Shaping an antibody against a mite fatty acid-binding protein

Our target was the fatty acid-binding protein of the storage mite Lepidoglyphus destructor. The site lay across several of its strands and the neighbouring loops, where valines sat among charged side chains.

The target sequence: MANIAGQYKLDKSENFDQFLDKLGVGFLVKTAAKTVKPTLEVAVDGDTYIFRSLSTFKNTEIKFKLGEEFEEDRADGKRVKTVIVKDGDNKFVQTQYGDKEVKVVREFKGDEVEVTASVDGVTSVRPYKRA

The starting antibody Fv, heavy and light variable domains: VH: QVQLQESGPGLVAPSQSLSITCTVSGFSLSEYRVNWVRQPPGKGLEWLGMIRKSGSAYYNSALKSRLSISKDNSKSQVFLKMNSLHTDDTARYYCARKRRPRMDYWGQGTTVTVSS VL: DIVLTQSPASLSASVGETVTITCRASGNLYILLAWYQQKQGKSPQLLVYYPSNLADGVPSRFSGSGSGTQYSLKINSLQPDDFGSYYCQHLSDSSTFGGGTKLEIK

Here is the predicted structure of the unmutated complex.
Amino acid sequence: MANIAGQYKLDKSENFDQFLDKLGVGFLVKTAAKTVKPTLEVAVDGDTYIFRSLSTFKNTEIKFKLGEEFEEDRADGKRVKTVIVKDGDNKFVQTQYGDKEVKVVREFKGDEVEVTASVDGVTSVRPYKRA
Amino acid sequence: QVQLQESGPGLVAPSQSLSITCTVSGFSLSEYRVNWVRQPPGKGLEWLGMIRKSGSAYYNSALKSRLSISKDNSKSQVFLKMNSLHTDDTARYYCARKRRPRMDYWGQGTTVTVSS
Amino acid sequence: DIVLTQSPASLSASVGETVTITCRASGNLYILLAWYQQKQGKSPQLLVYYPSNLADGVPSRFSGSGSGTQYSLKINSLQPDDFGSYYCQHLSDSSTFGGGTKLEIK
């Protein structure tokens, strides 16, 4: 498996406003999320993955094992049950189950991780590049 | 010991309503979702809908206008109601617990026959 | 909504044979798929998910595979207890099932 550990800085953001609107994020949180360029930090410790989103607005962290359900806080203020599975060697597929089903696909392409978030037919694409 | 058990009317006339109760034990309805699935004789499984932990329901779009799913957490019961029955609604009706979005425990099912 | 098409609809096989059942989806499932076994007169039982993980107590002669829109369940060295119906399911809130595959003893 390619080494995915490291830091990735947000490069581009497509359709993120529409994704946040469809998710039902409040105006203040939406405005803050649109103005920052977070860093995605990835660490791997045995069978445990740690994904951090680091920004001047808010830092978040999830720790997970593939295929095992865990709970996390979502940007719309809901606490959701989540499973992350790996599709092939380089795609992490995160599904947040709840009042809305949200899918976040992270495809690691060496120097880049492409993050695709979807809810109710609305898709956002946000590539990050190695810092 | 996780268990689910369906209880329904057996025989129902067309145009009437169907009510089925799923009684659960070994887990809390405040922590797990429960699905309804039916199987017509000799045919495959058809998902009908589910009740979320919050008490909101989500339905098969083709049947949504005729379905109602609710629960009573204190009684450990989930309820399925289907209106305007047709003979095509004859099936075995199952409830199943959803865990890690899979249906890991199923009831034995209850057969409902819709006939004049 | 996602449509799952299973093939074959039925097949006959002898004890000791190896069989493969397929499930084709109308859209990408991102490996969010499970297989269930239903023996005659019994409730369905979870068999395999994501798509290669065995449920507890399932023998290793069962294996699942696939990605995208194409998924398979393989049963090596069929045993008498393996005859019955098999269903694939999309692991989403809408929980779509395939039409089923009936496996009969030859």
């Amino acid at each position: 498996m390619a080494n995915i550990a490291g830091q990735y800085k947000l490069d581009k953001s497509e359709n993120f406003d529409q994704f946040l609107d469809k998710l039902g994020v409040g105006f203040l949180v939406k405005t803050a999320a649109k103005t920052v360029k977070p860093t995605l930090e990835v660490a791997v410790d045995g069978d445990t993955y740690i994904f951090r989103s680091l920004s001047t607005f808010k830092n978040t962290e999830i720790k997970f094992k593939l295929g095992e359900e865990f709970e996390e806080d979502r940007a719309d203020g809901k606490r959701v049950k989540t499973v992350i599975v790996k599709d092939g060697d380089n795609k992490f597929v995160q599904t947040q189950y709840g009042d809305k089903e949200v899918k976040v696909v992270r495809e690691f392409k060496g120097d880049e991780v492409e993050v695709t978030a979807s809810v109710d037919g609305v898709t956002s694409v946000r590539p990050y590049k190695r810092a | 010991q996780v268990q689910l058990q369906e209880s329904g009317p057996g025989l129902v006339a067309p145009s009437q309503s169907l009510s089925i109760t799923c009684t659960v034990s070994g887990f809390s309805l405040s922590e797990y979702r429960v699905n309804w699935v039916r199987q017509p004789p000799g045919k495959g499984l058809e998902w009908l809908g589910m009740i979320r932990k919050s008490g909101s329901a989500y339905y098969n779009s083709a049947l949504k206008s005729r379905l109602s799913i609710s629960k009573d957490n204190s009684k450990s019961q989930v309820f399925l109601k289907m209106n305007s029955l047709h003979t095509d609604d004859t099936a075995r009706y199952y409830c199943a617990r959803k865990r890690r979005p899979r249906m890991d425990y199923w009831g034995q099912g209850t057969t409902v026959t819709v006939s004049s | 909504d996602i449509v799952l098409t299973q093939s074959p609809a039925s097949l006959s096989a002898s004890v000791g044979e190896t069989v493969t059942i397929t499930c084709r989806a109308s859209g990408n499932l991102y490996i969010l798929l499970a297989w269930y076994q239903q023996k005659q007169g019994k409730s369905p039982q979870l068999l395999v998910y994501y798509p290669s993980n065995l449920a507890d107590g399932v023998p290793s002669r069962f294996s699942g595979s696939g990605s995208g829109t194409q998924y398979s369940l393989k049963i090596n060295s069929l045993q008498p207890d393996d005859f019955g119906s098999y269903y694939c399911q999309h692991l989403s809130d809408s929980s779509t099932f395939g039409g089923g595959t009936k496996l009969e003893i030859k």

Residues are numbered sequentially along each chain, without an antibody numbering scheme. Every structure and every effect on binding described here came from computation, not from experiment.

At the outset, light-chain Tyr30, Ile31 and Tyr50 covered the target's strands, while heavy-chain Arg52 hydrogen-bonded to the backbone of the target's Gly98. Each candidate was built on the best design so far, the current lead, and compared with it.

We began with light-chain Ser92Arg/Asp93Ser. Ser92 had grazed the target's Tyr97 and Glu101, while Asp93 lay against Tyr97 and made a backbone hydrogen bond to Glu101, despite their shared charge. The pair was predicted to be deleterious, and the starting design stayed. The candidate could not be placed reliably on the target. Removing an acid near Glu101 looks sensible, but the bulky arginine or the loss of aspartate's packing may have outweighed any relief.

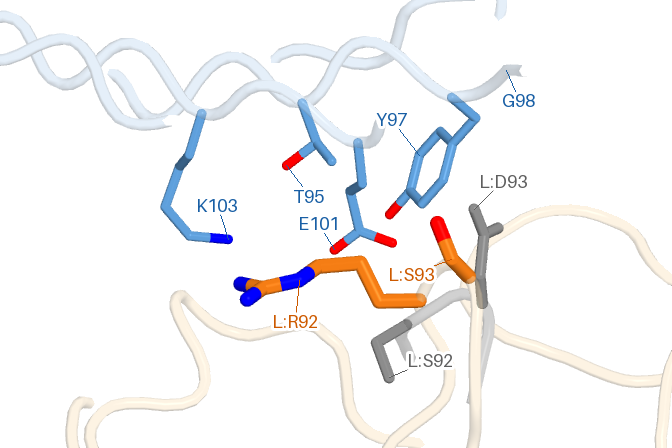
Light-chain Ser92Arg/Asp93Ser is laid onto the earlier pose near the target's Tyr97 and Glu101, with old side chains gray, new ones orange and target residues blue. In every panel, a dashed line is a polar contact in that particular model; the description keeps to bonds found in a majority of the models.

Next came light-chain Ile31Val, at a residue that rested on the target's Val85 and Asp87. This was expected to enhance affinity, and it became the current lead. Valine kept the contact with Asp87 and gave up the one with Val85. Lost contact hardly explains a gain, though the shorter branched side chain may have let the loop settle more comfortably.

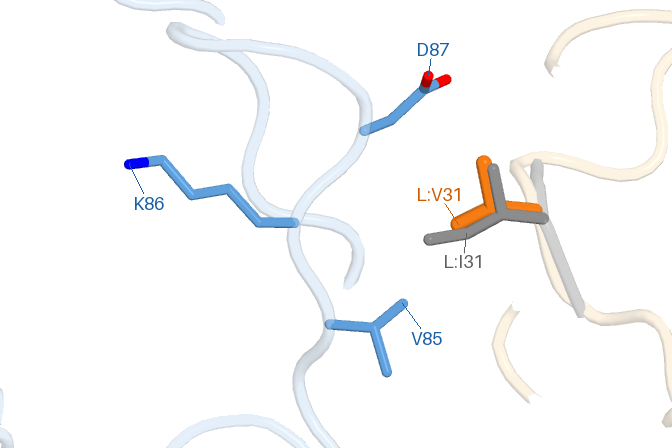
Light-chain Ile31Val is shown beside the target's Val85, Lys86 and Asp87.

Light-chain Tyr30Asp/Ser92Asn changed a ring that lay across the target's Val93, Lys103 and Val105, along with a serine that only brushed Glu101. The result was a large predicted loss, and we kept the current lead. No dependable binding pose emerged. A small charged side chain is a poor cover for two valines, so losing the tyrosine was the likelier cause, although the two mutations were not separated.

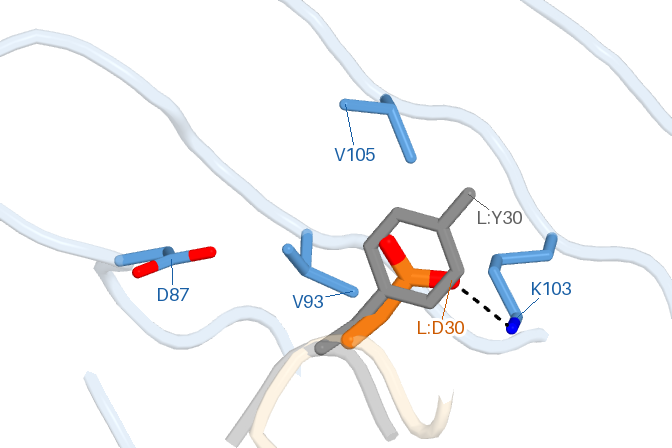
Light-chain Tyr30Asp is shown with the target's Asp87, Val93, Lys103 and Val105.

In the third heavy-chain loop, Pro101Asp replaced a proline that sat against the target's Tyr97. It was predicted to be severely damaging and was set aside. The model found no convincing way to dock this candidate. In this lead's arrangement, the position may have needed proline's rigidity or offered no partner for a charge.

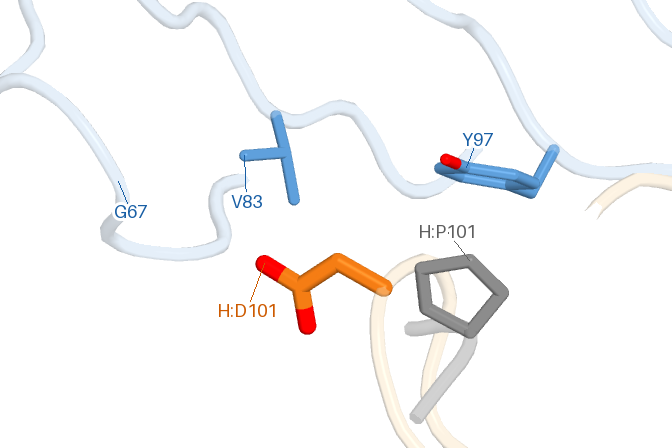
Heavy-chain Pro101Asp is overlaid on the earlier pose with the target's Gly67, Val83 and Tyr97.

We then combined heavy-chain Arg99Phe with light-chain Leu32Phe. The arginine had no persistent target contact, and the leucine only skimmed the target's Val85, Thr95 and Lys103. Together they gave a predicted gain and became the current lead.

The antibody shifted on the target. Light-chain Phe32 now pressed on the target's Val93 and Lys103, while heavy-chain Phe99 made no steady contact. Heavy-chain Arg33 gained a salt bridge to the target's Glu101 and a hydrogen bond to the backbone of Asp99. In exchange, packing was lost between heavy-chain Arg100 and the target's Glu69, heavy-chain Pro101 and the target's Tyr97, and light-chain Tyr30 and the target's Lys103. The benefit plausibly came from the new seating, and neither mutation can claim it alone.

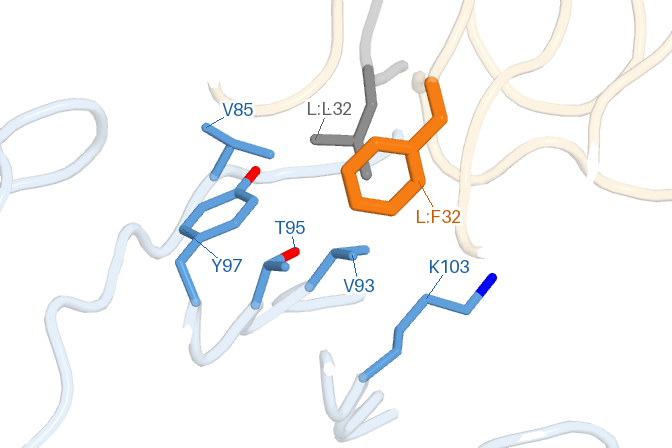
Light-chain Leu32Phe is shown among the target's Val85, Val93, Thr95, Tyr97 and Lys103.

Heavy-chain Lys53Gly removed the side chain from a residue whose backbone hydrogen-bonded to the target's Asp99. This was predicted to diminish binding sharply, so the lysine stayed. The candidate's placement became uncertain. Glycine can still make backbone bonds, which suggests that the side chain mattered, perhaps by steadying the loop or by bringing positive charge to an acidic patch.

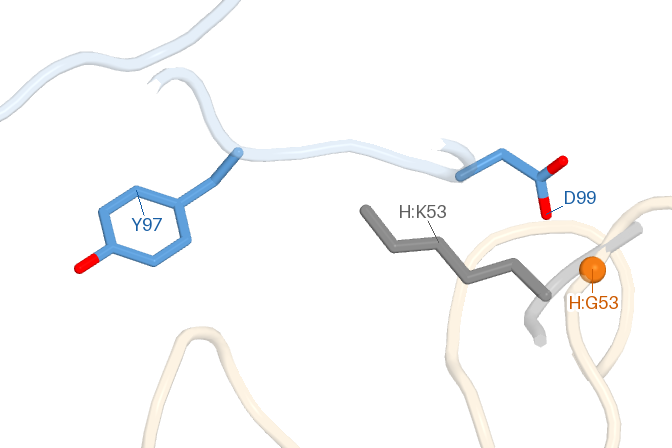
Heavy-chain Lys53Gly is shown near the target's Tyr97 and Asp99.

Heavy-chain Arg100Ile altered an arginine that formed a salt bridge with the target's Glu69 and leaned on Tyr97. Affinity was expected to fall steeply, and the current lead stood. No trustworthy complex was obtained. Arginine offers both a long stem for packing and a charged tip, and isoleucine presumably lacked the reach and the charge to replace it.

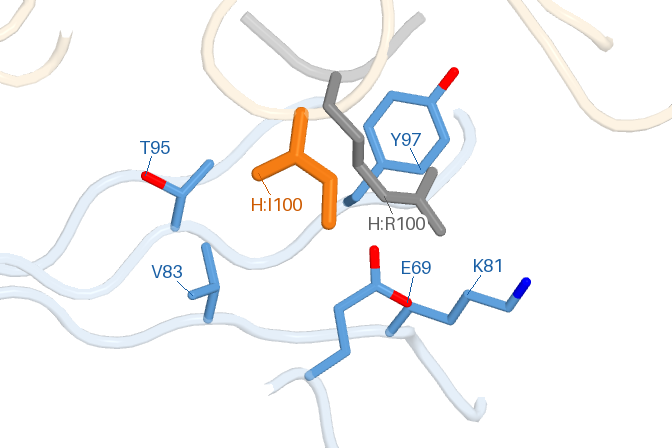
Heavy-chain Arg100Ile is shown with the target's Glu69, Lys81, Val83, Thr95 and Tyr97.

Another candidate joined heavy-chain Pro101Gly/Arg102Tyr to light-chain Asp93Glu. The proline now touched the target's Tyr97 only lightly, the arginine had no regular partner, and the aspartate sat near the target's acidic Glu101 and Asp120. The trio was predicted to be strongly deleterious and was dropped. It had no well-defined pose. Glycine may have loosened the loop, or glutamate may have pushed its charge closer to the target's acids, but we could not apportion the blame.

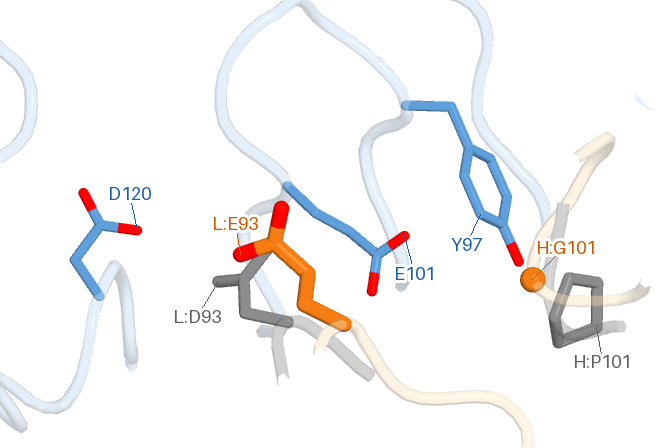
Light-chain Asp93Glu and heavy-chain Pro101Gly are shown with the target's Tyr97, Glu101 and Asp120.

Heavy-chain Arg52Asn/Lys98Ser/Arg100Asn exchanged three basic residues for neutral ones. They had formed salt bridges with the target's Asp120, Glu101 and Glu69, respectively, and the arginines also rested on its Asp99 and Tyr97. A large predicted loss followed, leaving the current lead in place. The model could not settle on a bound arrangement. Short polar side chains can hydrogen-bond, but probably could not stand in for this spread of charge pairs.

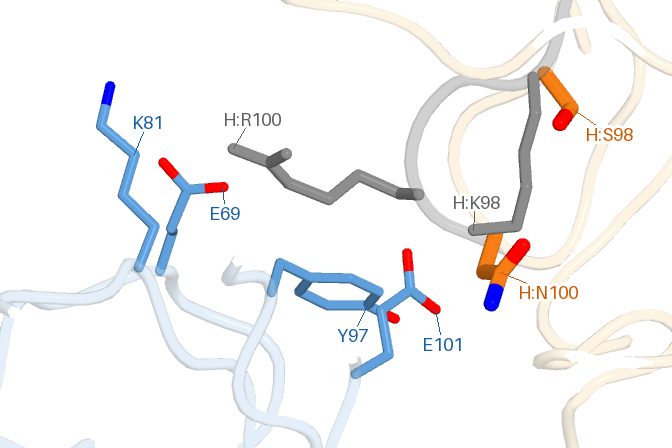
Heavy-chain Arg100Asn and Lys98Ser are laid onto the earlier pose with the target's Glu69, Lys81, Tyr97 and Glu101.

We next tested heavy-chain Ser56Thr/Pro101Asp. The serine had only a glancing contact with the target's Asp99, as did the proline with Tyr97. This pair was predicted to be advantageous and became the current lead.

Heavy-chain Thr56 had no lasting contact, but Asp101 packed against the target's Tyr97, hydrogen-bonded to it and formed a salt bridge with Lys103, although it lay near the target's Glu101. Heavy-chain Arg52, Lys53 and Tyr58 gained polar links to the target's Asp99, Tyr97 backbone and Asp120, respectively. Light-chain Tyr50 and Gly68 lost contacts with the target's Val85 and Asp87. Why did an aspartate that had fared so badly now fit? The intervening shift in pose may have brought partners within reach, though the threonine could also have contributed.

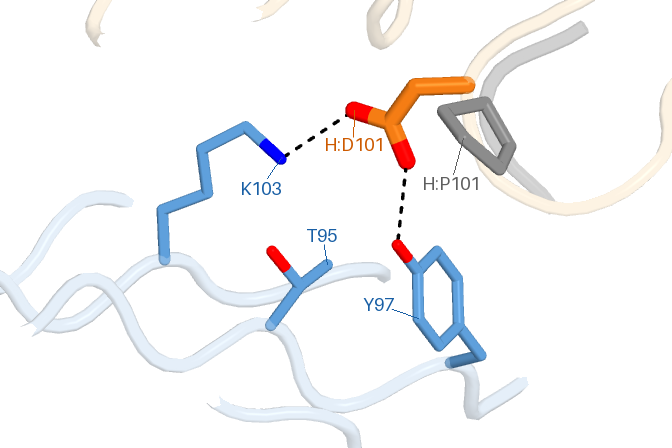
Heavy-chain Pro101Asp is shown beside the target's Thr95, Tyr97 and Lys103.

Heavy-chain Lys53Ala came with light-chain Leu29Ile. The lysine now hydrogen-bonded to the target's Tyr97 backbone and, through its own backbone, to Asp99, while the leucine had no steady target contact. The combination was expected to reduce affinity greatly and was not kept.

Heavy-chain Ala53 merely brushed the target's Asp99, and light-chain Ile29 found no partner. Heavy-chain Arg52 and light-chain Tyr50 picked up contacts, but heavy-chain Arg33 lost its salt bridge, and heavy-chain Arg100 and Asp101 lost some packing. Alongside the glycine result, this suggested that position 53 needed the lysine's length or charge, beyond simply a stiffer backbone.

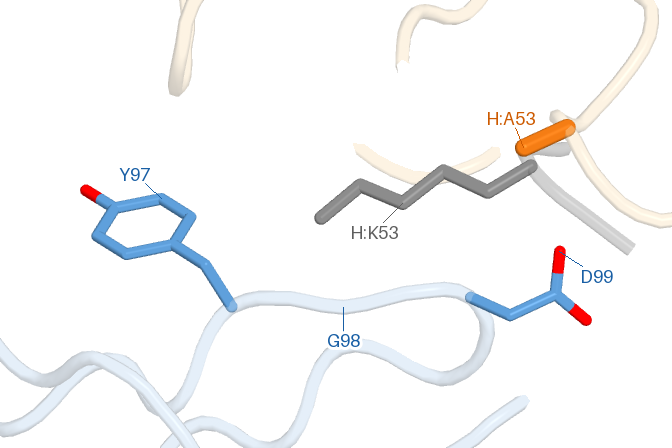
Heavy-chain Lys53Ala is shown with the target's Tyr97, Gly98 and Asp99.

Then we paired heavy-chain Leu29Ala with light-chain Phe32Leu/Pro51Ser. Of the old residues, only the phenylalanine consistently met the target, at Val85, Val93 and Lys103. These mutations were predicted to boost binding substantially, and the candidate became the current lead.

The restored light-chain Leu32 still packed on the target's Val93 and Lys103, and light-chain Tyr50 regained Val85. Heavy-chain Ala29 and light-chain Ser51 made no regular target contact. Such modest contact changes do not explain so large a gain; the mutations may have eased the loops into better shapes. The ring at position 32 was evidently dispensable here.

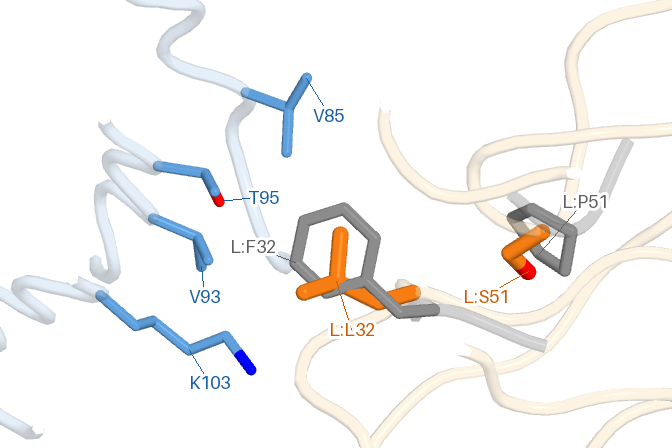
Light-chain Phe32Leu/Pro51Ser is shown with the target's Val85, Val93, Thr95 and Lys103.

Light-chain Tyr30Asn/Val31Arg/Leu32Pro rewrote three neighbours. Tyr30 had covered the target's Lys91, Val93 and Val105, Val31 had touched Asp87, and Leu32 had met Val93 and Lys103. The change was predicted to be highly damaging, and we retained the current lead. No credible pose remained. Arginine might have paired with Asp87, but stripping the hydrophobic cover and constraining the backbone with proline probably cost much more.

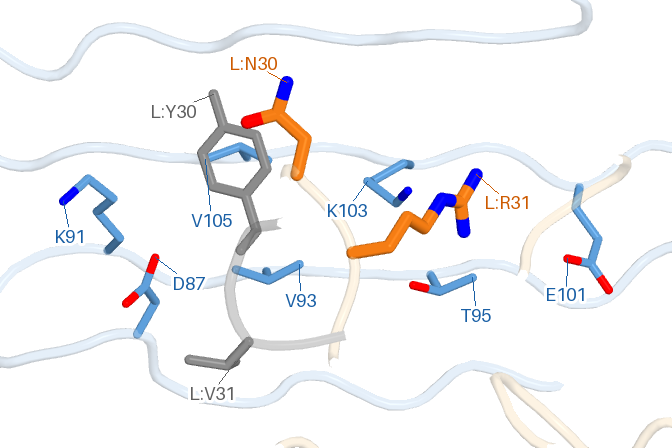
Light-chain Val31Arg and Tyr30Asn are overlaid on the earlier pose, with target residues including Asp87, Lys91, Val93 and Val105.

Heavy-chain Arg52Phe/Ser54Asp changed an arginine that formed salt bridges with the target's Asp99 and Asp120, and a serine that held Asp99 through side-chain and backbone hydrogen bonds. This brought a large predicted loss and was not adopted. The antibody could no longer be positioned with confidence. Removing a positive charge and adding a negative one beside two aspartates likely turned attraction into repulsion.

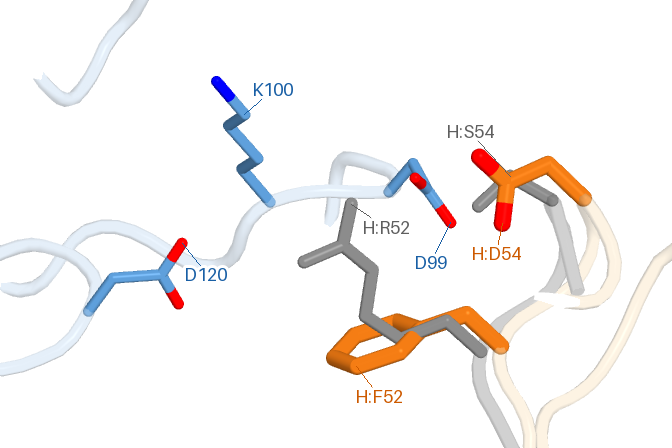
Heavy-chain Arg52Phe/Ser54Asp is laid onto the earlier pose by the target's Asp99, Lys100 and Asp120.

The best design overall carried heavy-chain Leu29Ala/Ser56Thr/Arg99Phe/Pro101Asp and light-chain Ile31Val/Pro51Ser. Its interface was modelled with confidence, and it showed a large predicted gain over the start.

Its sequence: VH: QVQLQESGPGLVAPSQSLSITCTVSGFSASEYRVNWVRQPPGKGLEWLGMIRKSGTAYYNSALKSRLSISKDNSKSQVFLKMNSLHTDDTARYYCARKFRDRMDYWGQGTTVTVSS VL: DIVLTQSPASLSASVGETVTITCRASGNLYVLLAWYQQKQGKSPQLLVYYSSNLADGVPSRFSGSGSGTQYSLKINSLQPDDFGSYYCQHLSDSSTFGGGTKLEIK

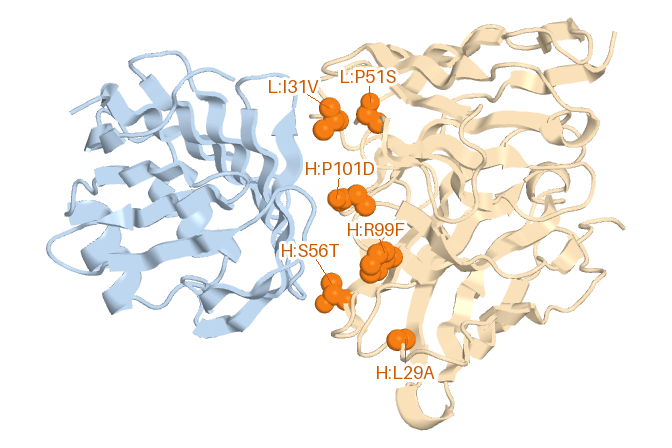
The whole final complex is shown with the target pale blue, the binder pale orange and side chains that differ from the start as orange spheres.

So what did this target want? On its acidic loops, the predictions favored long, positive heavy-chain side chains: Arg33 and Lys98 for the target's Glu101, Arg52 for Asp99 and Asp120, and Arg100 for Glu69, with its stem on Val83 and Tyr97. They favored heavy-chain Lys53, Ser54 and Tyr58 as hydrogen-bonding partners around those loops. Heavy-chain Asp101 suited the target's Tyr97, but only in the later setting, and its salt bridge to Lys103 did not persist in the final model.

On the strands, the predictions favored hydrophobic cover from the light chain: the rings of Tyr30 over the target's Val93 and Val105 and of Tyr50 over Val83 and Val85, with compact Val31 and Leu32 beside them. They argued against shortening or neutralizing the heavy chain's basic contacts, adding acid beside the target's Asp99, or replacing light-chain Tyr30 with a small polar residue, though much of that evidence came from combined mutations.